Q: The target is a CUB domain of human CUB and sushi domain-containing protein 1, and the binder is a nanobody.

Target sequence: CGGLVQGPNGTIESPGFPHGYPNYANCTWIIITGERNRIQLSFHTFALEEDFDILSVYDGQPQQGNLKVRLSGFQLPSSIVSTGSILTLWFTTDFAVSAQGFKALYEVL

Starting design: QVQLQESGGGLVQAGGSLRLSCAVSGITLDDYFMYWYRQAPGKQRELVAIIFFEDHTMYADSAKGRFTISRDNTKNTVYLQMDNLKPEDTAVYYCNAADNDRDYWGQGTQVTVSS

Co-folded model of the target and the binder:
Amino acid sequence: CGGLVQGPNGTIESPGFPHGYPNYANCTWIIITGERNRIQLSFHTFALEEDFDILSVYDGQPQQGNLKVRLSGFQLPSSIVSTGSILTLWFTTDFAVSAQGFKALYEVL
Amino acid sequence: QVQLQESGGGLVQAGGSLRLSCAVSGITLDDYFMYWYRQAPGKQRELVAIIFFEDHTMYADSAKGRFTISRDNTKNTVYLQMDNLKPEDTAVYYCNAADNDRDYWGQGTQVTVSS
Repeated sequence: CGGLVQGPNGTIESPGFPHGYPNYANCTWIIITGERNRIQLSFHTFALEEDFDILSVYDGQPQQGNLKVRLSGFQLPSSIVSTGSILTLWFTTDFAVSAQGFKALYEVL
Repeated sequence: QVQLQESGGGLVQAGGSLRLSCAVSGITLDDYFMYWYRQAPGKQRELVAIIFFEDHTMYADSAKGRFTISRDNTKNTVYLQMDNLKPEDTAVYYCNAADNDRDYWGQGTQVTVSS
């Protein structure tokens, strides 16, 4: 799971979506849209077991200082806007009960 | 001043191997996504491999299982080991360093794979 996501727009889904994600998932997506673009990330669907299954969104590299938000739970998150042309998504799950997962959309601004 | 210098390209027979190097100055590798791209004549540039924070790596489908990206932070150098080369791999290979705000490119190195 995870990988490079290229182009000016696209979608990203948790593994197994919409039927549920696996335990002990560790997926990293790097969204690369091109030069001098900002990225808007929005969610079509979002259902993660709260506090145990986390989608972390980083503005650029997945370093602590670049963390924009850690997402979990069953409410649709607000959209996220990067400062540049790269966003990194990091999805981790533990041994706990799975949920439907997420489907995210990104586009250049 | 940031500079990326690729080397290690050349002519190789199908099935052979090459190792490309990208010597980097003016930036710290850990602070950037480091990429290898390639561009064949008349085609769009395509991403081949990426190495980033804590040596995580990702590969395009065309490179998986044959190419390995690595780096040596003490030499500030990124490598692309290319094995089992095919004529379809013929292209100019570019090294690229990017963070969210900045984007640096090398001049490229030609790789030609003959049958």

How does this design sit?

A: All structures and binding effects here are computed, and none is measured. Numbering runs sequentially along each chain, not by an antibody scheme.

In the binder's CDR1, Phe33 lies against target Ile30, Gly60, Gln61 and Ile86, and Tyr35 against target Ile32. Binder residues 30 to 32 make backbone hydrogen bonds with target Gln61, as does Phe53 in CDR2. Binder Leu47, Ile50, Phe52 and Met58 cover a patch that includes target Leu4 and Ile30. From CDR3, Asn100 hydrogen-bonds to target Asp59 and the backbone of Ser85 and Ile86.

Q: What does the first step, Phe52→Leu with Phe53→Tyr in CDR2, do?

A: It is expected to reduce affinity, so the starting design remains the running best. Phe52 originally rests on target Ile30 and Pro62, and Phe53 on target Gln63. Leucine offers less surface and tyrosine adds a hydroxyl, but the variant has no reliable pose to show which matters.

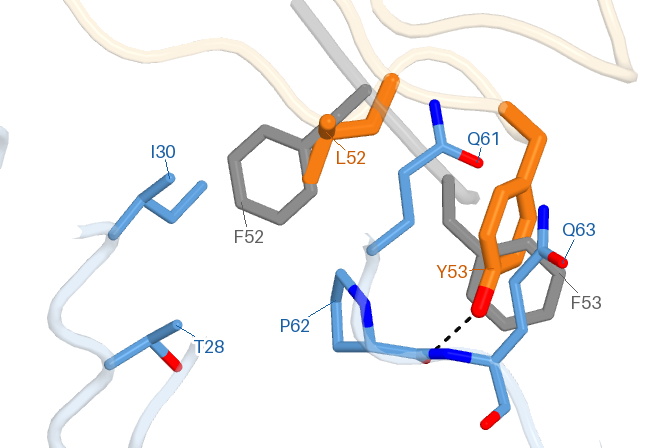
Phe52→Leu and Phe53→Tyr, with old side chains gray, new ones orange, and target residues including Ile30, Pro62 and Gln63 blue. Dashes in these pictures mark polar contacts in a single prediction; the text follows the consensus of the predictions, so the two can differ.

Q: What about Phe33→Thr in CDR1 with Asn100→Ser in CDR3?

A: Affinity is expected to fall, and the pair is dropped. Both side chains shrink, so threonine may not span target Ile30 and Ile86, and serine may not reach target Asp59. With the pose uncertain, these are only inferences.

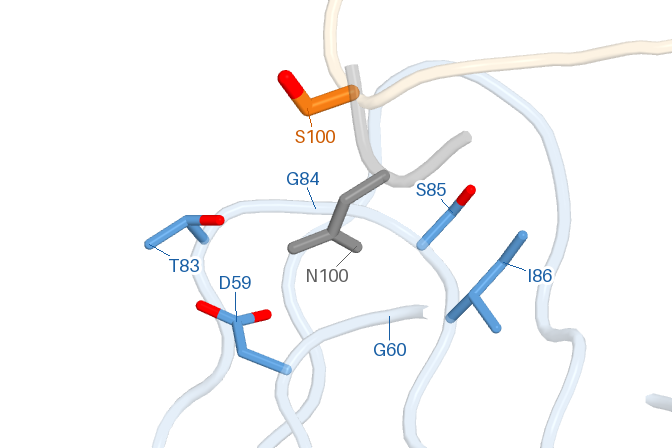
Asn100→Ser near target Asp59, Ser85 and Ile86, with the variant laid onto the earlier design's pose.

Q: And Asp31→Leu with Phe33→Tyr, both in CDR1?

A: These mutations are expected to reduce affinity and are not kept. Asp31 bonds to target Gln61 through backbone atoms, which leucine also has. Tyrosine brings a hydroxyl into Phe33's largely nonpolar site, a possible cost, though no dependable pose confirms it.

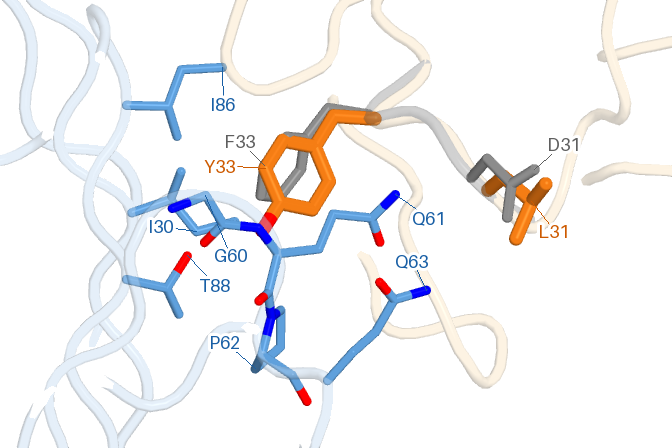
Asp31→Leu and Phe33→Tyr near target Ile30, Gln61 and Ile86, overlaid on the earlier design's pose.

Q: How does Phe33→Ala with Asn100→Lys fare?

A: Lower affinity is expected, leaving the running best unchanged. Alanine removes the ring that covers target Ile30 and Ile86. Lysine could pair with target Asp59, but it cannot both donate and accept hydrogen bonds as asparagine does. The new contacts cannot be modelled with confidence.

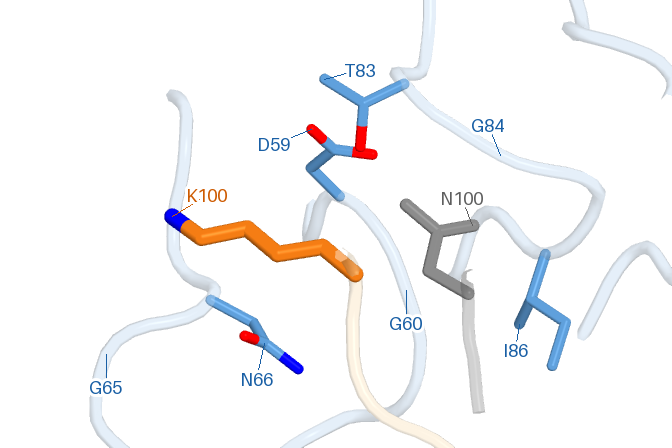
Asn100→Lys beside target Asp59, Gly84 and Ile86.

Q: What comes of Ile50→Met and Phe53→Ile in CDR2?

A: The pair is expected to reduce affinity and is set aside. Ile50 originally touches target Leu4, while Phe53 lies along target Gln63. Both replacements are hydrophobic but differently shaped, and without a trustworthy pose the cause stays open.

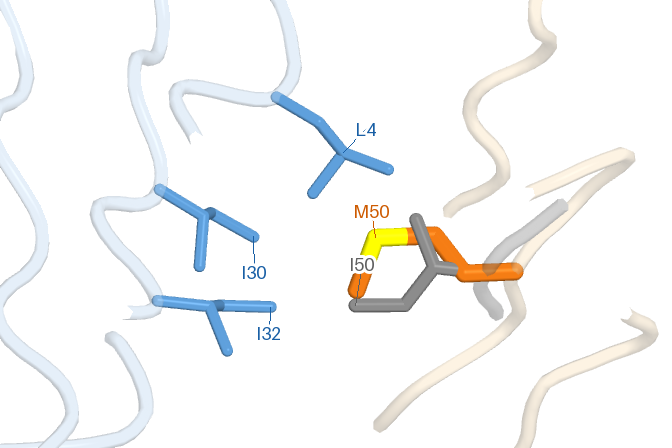
Ile50→Met near target Leu4, Ile30 and Ile32.

Q: What about Tyr32→Leu in CDR1 with Asp101→Gly in CDR3?

A: Affinity is expected to stay about the same, so the starting design stands. Binder residues 31 and 32 lose their backbone bonds to target Gln61, and glycine gives up Asp101's faint contact with target Thr83. Binder Phe33 trades target Gly60 for Pro62. The lost bonds carry no evident net cost.

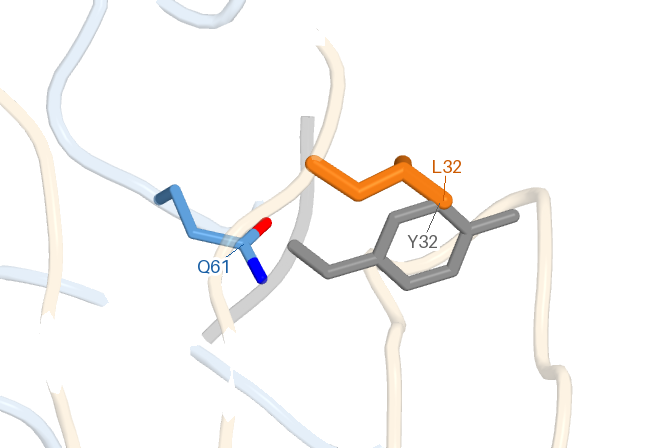
Tyr32→Leu beside target Gln61.

Q: And Phe53→Tyr with Asn100→Gln?

A: This step is expected to reduce affinity, and neither mutation stays. Tyrosine adds a hydroxyl to the ring beside target Gln63, and glutamine lengthens the amide that bonds to target Asp59. The pose is too uncertain to blame either.

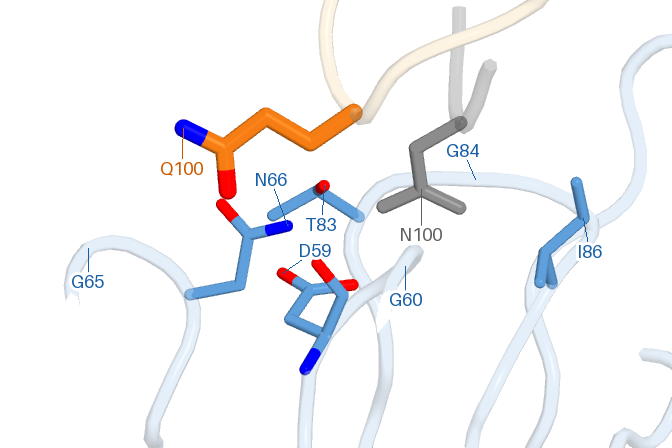
Asn100→Gln near target Asp59, Gly60 and Ile86.

Q: What happens with Tyr35→Met in CDR1 and Asp103→Ser in CDR3?

A: They are expected to enhance affinity greatly, and this becomes the running best. Asp103 has no stable target contact, whereas Ser103 hydrogen-bonds to target Glu35, and the binder's framework Trp105 now does too. Replacing a negative charge with a hydroxyl plausibly lets this region approach the glutamate.

Met35 only grazes target Ile32, where tyrosine sat firmly, and binder Asn100 loses its bond to target Ser85. The contacts point toward serine, but the two mutations are not tested apart.

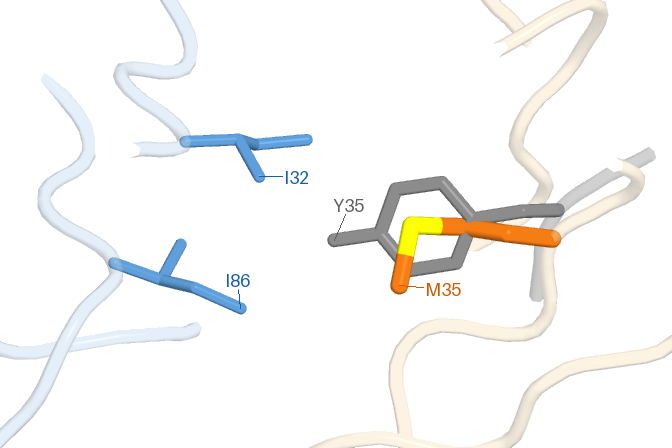
Tyr35→Met near target Ile32 and Ile86.

Q: From there, what do Tyr32→Phe and Ser103→Val do?

A: Affinity is expected to drop, so both are discarded. Phe32 keeps the backbone bond to target Gln61. Valine still touches target Glu35 but has no hydroxyl to bond with it, a likely source of the loss. Binder Asn100 also lies less closely against target Asp59.

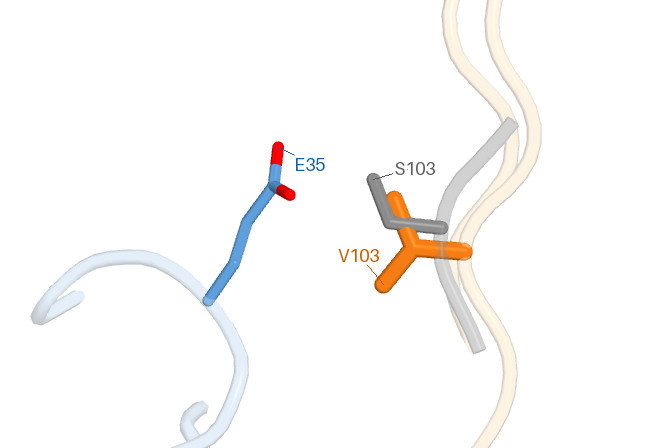
Ser103→Val beside target Glu35.

Q: How about Tyr32→Leu with Asp101→Thr?

A: This combination is expected to enhance affinity, and it joins Met35 and Ser103 in the running best. Leu32 keeps the backbone bond to target Gln61, while Thr101 has no lasting contact, where aspartate brushed target Thr83.

The neighboring binder Asn100 regains its bond to target Ser85 and settles against Thr83 and Ile86, though less against Asp59. Binder Asp30 loses its bond to target Gln61, and binder Ile50 leaves target Leu4. The benefit may be indirect, through the seating of the loops. Leucine cannot take sole credit, since it makes no clear difference alongside Gly101 in the starting design.

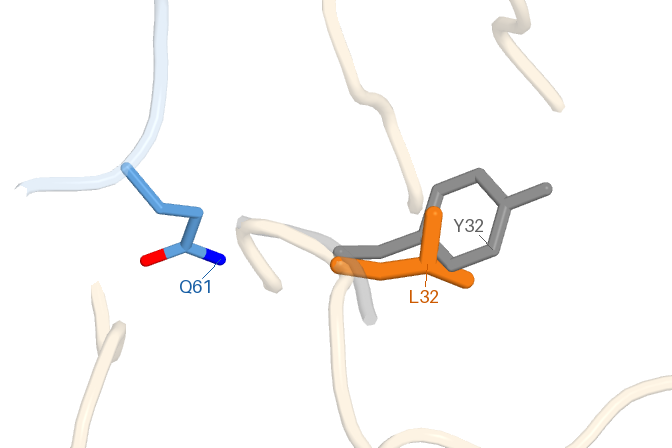
Tyr32→Leu next to target Gln61.

Q: What follows from Phe52→Asn and Tyr59→Ile in CDR2?

A: A large reduction in affinity is expected, and the running best holds. Asn52 gives up the ring's contacts with target Ile30 and Pro62 and merely skims Gln61, while binder Phe53 loses its backbone bond there. Binder position 59 hardly meets target Leu4 either way, so uncovering the hydrophobic patch is the likelier cause.

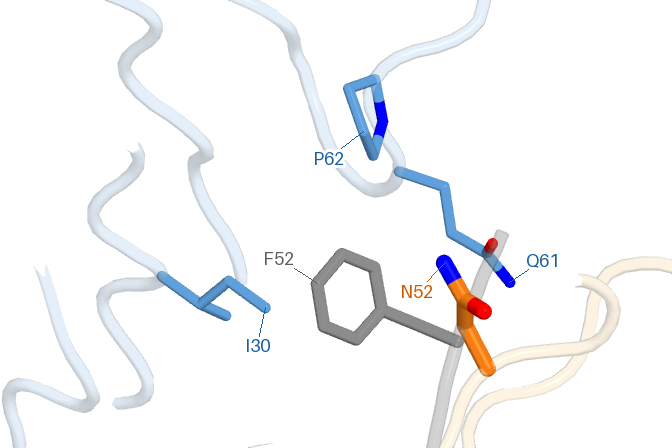
Phe52→Asn near target Ile30, Gln61 and Pro62.

Q: And Phe33→Leu with Met35→Tyr in CDR1?

A: These are expected to reduce affinity sharply and are not carried forward. Leu33 reaches target Gln61 and Ile86 but not Ile30 or Gly60. Tyr35 restores contact with target Ile32, yet binder Leu32 and Ser103 lose their bonds to target Gln61 and Glu35. Leucine may be too small for its site, and tyrosine may shift the fit as well.

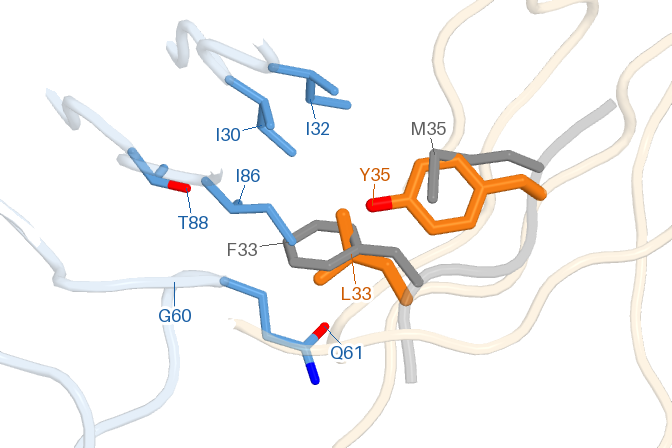
Phe33→Leu and Met35→Tyr among target Ile30, Ile32, Gln61 and Ile86.

Q: What about Phe53→Leu with Asn100→Arg?

A: Affinity is expected to fall steeply, so the pair is dropped. Leu53 preserves the backbone bond to target Gln61 and the contacts with Pro62 and Gln63. Arg100 lies against target Asp59 and bonds to Asn66, but forfeits asparagine's bonds to Asp59, Ser85 and Ile86. A complementary charge seems a poor substitute for that close fit.

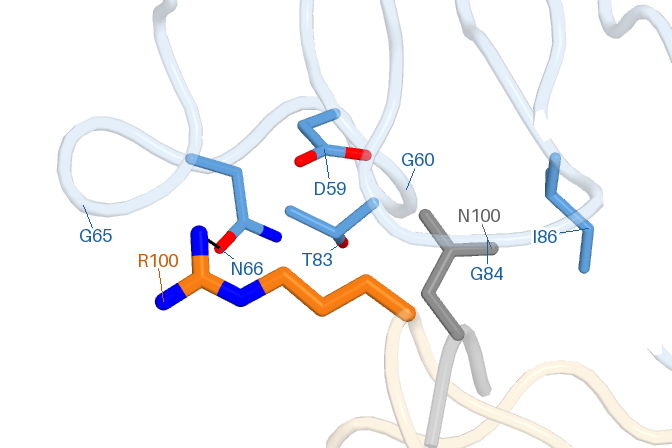
Asn100→Arg near target Asp59, Asn66 and Ile86.

Q: How do Leu32→Phe and Met35→Ile in CDR1 fare?

A: They are expected to reduce affinity, and the running best is unchanged. Their own contacts persist: a backbone bond to target Gln61 and a light touch on target Ile32. Elsewhere, binder Asp30 and Ile50 recover contacts, but binder Asn100 shifts from target Thr83 and Ile86 toward Asp59, and binder Trp105 no longer rests on target Glu35. The cost may come from that rearrangement.

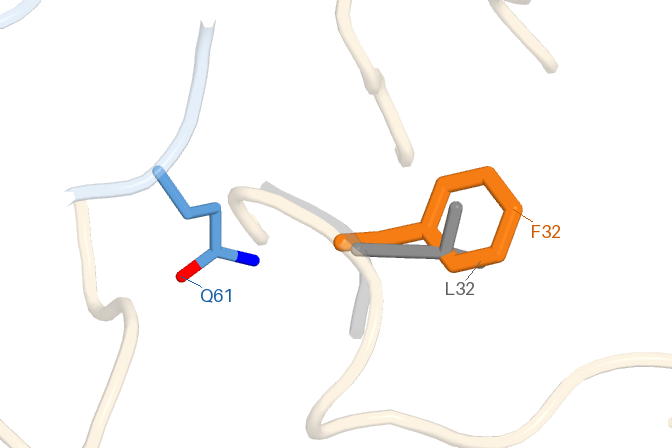
Leu32→Phe beside target Gln61.

Q: What do Asn96→Ser and Asn100→Asp do in CDR3?

A: They are expected to reduce affinity strongly, and neither is kept. Asp100 puts a negative charge close to target Asp59 in place of a hydrogen-bond donor, so repulsion is likely, although a backbone bond with target Ser85 remains. Ser96 loses asparagine's slight contact with target Glu35, and binder Trp105 lets go of that glutamate too.

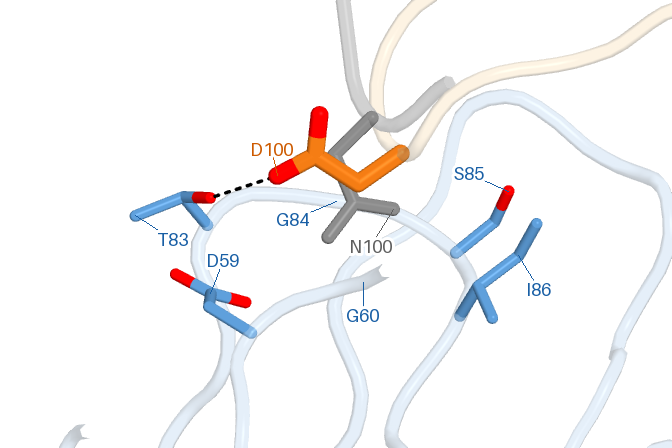
Asn100→Asp near target Asp59, Ser85 and Ile86.

Q: And Leu32→Phe with Tyr59→Arg?

A: Weaker affinity is expected, so the running best stays. Arg59, like tyrosine, scarcely touches target Leu4, and Phe32 keeps the backbone bond to target Gln61. Binder Asp30 and Ile50 again recover contacts, while binder Asn100 no longer nestles against target Thr83 and Ile86, despite a new hydrogen bond to Thr83. The recurrence suggests that a ring at binder position 32 changes how CDR3 sits.

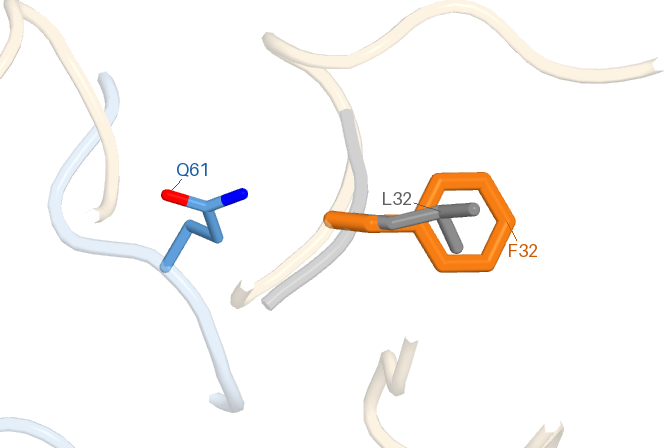
Leu32→Phe alongside target Gln61.

Q: What is the effect of Phe52→Ala with Asn100→Gln?

A: The step is expected to reduce affinity substantially and is set aside. Gln100 retains the hydrogen bonds to target Asp59, Ser85 and Ile86. Ala52, however, loses target Pro62 and only brushes Ile30 and Gln61. The missing ring is the more apparent cause, though glutamine's extra length may contribute.

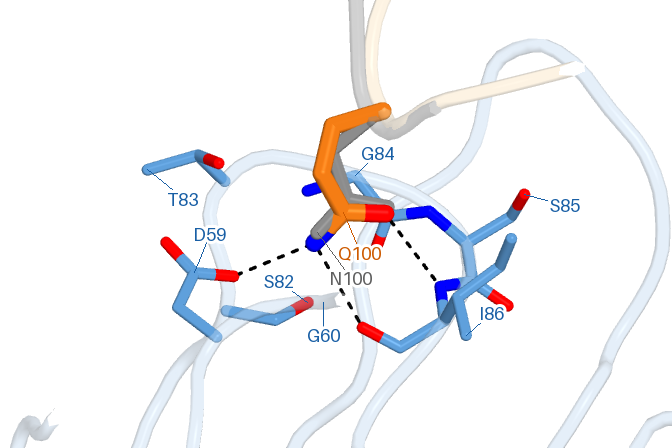
Asn100→Gln among target Asp59, Gly60, Ser85 and Ile86.

Q: What about Phe33→Arg with Phe52→Tyr?

A: Much lower affinity is expected, and both are discarded. Tyr52 still covers target Ile30 and Pro62 and adds Gln61. Arg33 keeps only target Ile86 of phenylalanine's partners, bringing a charge to a largely nonpolar site. Binder Leu32 loses its bond to target Gln61, and binder Asn100 bonds to the backbone of target Asp59 instead of its side chain. Arginine looks the more disruptive mutation.

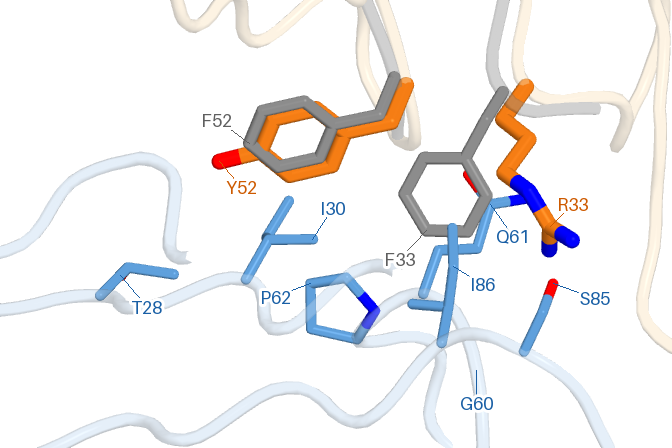
Phe33→Arg and Phe52→Tyr near target Ile30, Gln61, Pro62 and Ile86.

Q: And Phe53→Leu with Tyr59→Phe in CDR2?

A: Little change in affinity is expected, so the running best is retained. Leu53 lies against target Gln61 and Pro62, without the backbone bond or the Gln63 contact, and Phe59 remains marginal at target Leu4. Both seem tolerated, which supports Arg100 as the main liability in the earlier step with Leu53.

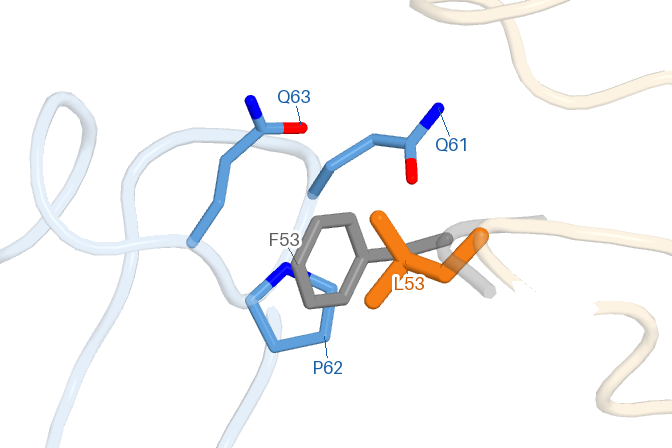
Phe53→Leu beside target Gln61, Pro62 and Gln63.

Q: Which design is best overall?

A: It is the one carrying Tyr32→Leu, Tyr35→Met, Asp101→Thr and Asp103→Ser. It is expected to enhance affinity greatly over the start, and its interface is modelled with confidence.

Final design: QVQLQESGGGLVQAGGSLRLSCAVSGITLDDLFMMWYRQAPGKQRELVAIIFFEDHTMYADSAKGRFTISRDNTKNTVYLQMDNLKPEDTAVYYCNAADNTRSYWGQGTQVTVSS

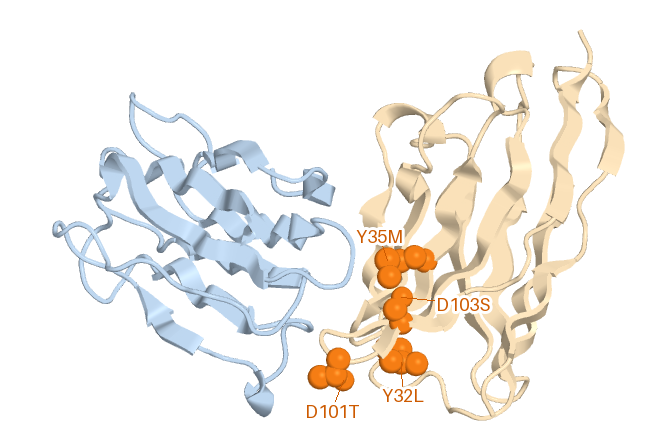
The whole final complex, with the target pale blue, the binder pale orange and the side chains that differ from the start as orange spheres.

Q: What does this target want from a binder?

A: The predictions favor phenylalanine at binder positions 33 and 52, covering target Ile30, Ile86 and Pro62, with binder Leu47 and Met58 over target Leu4. They favor asparagine at binder position 100, a compact, neutral amide that bridges target Asp59 and the backbone of Ser85 and Ile86. Target Glu35 suits neutral hydrogen-bond donors, here binder Ser103 and Trp105.

Target Gln61 is held by backbone bonds from binder residues 31, 32 and 53. Leucine appears preferable to a ring at 32, while 53 can take phenylalanine or leucine. Binder Met35 and Thr101 belong to the favored design but have no clear direct role.

Because every step pairs two mutations, these preferences are inferences. The predictions argue against shrinking either central ring, putting a charge at binder position 33 or 100, or facing target Glu35 with an acidic or purely nonpolar side chain at 103.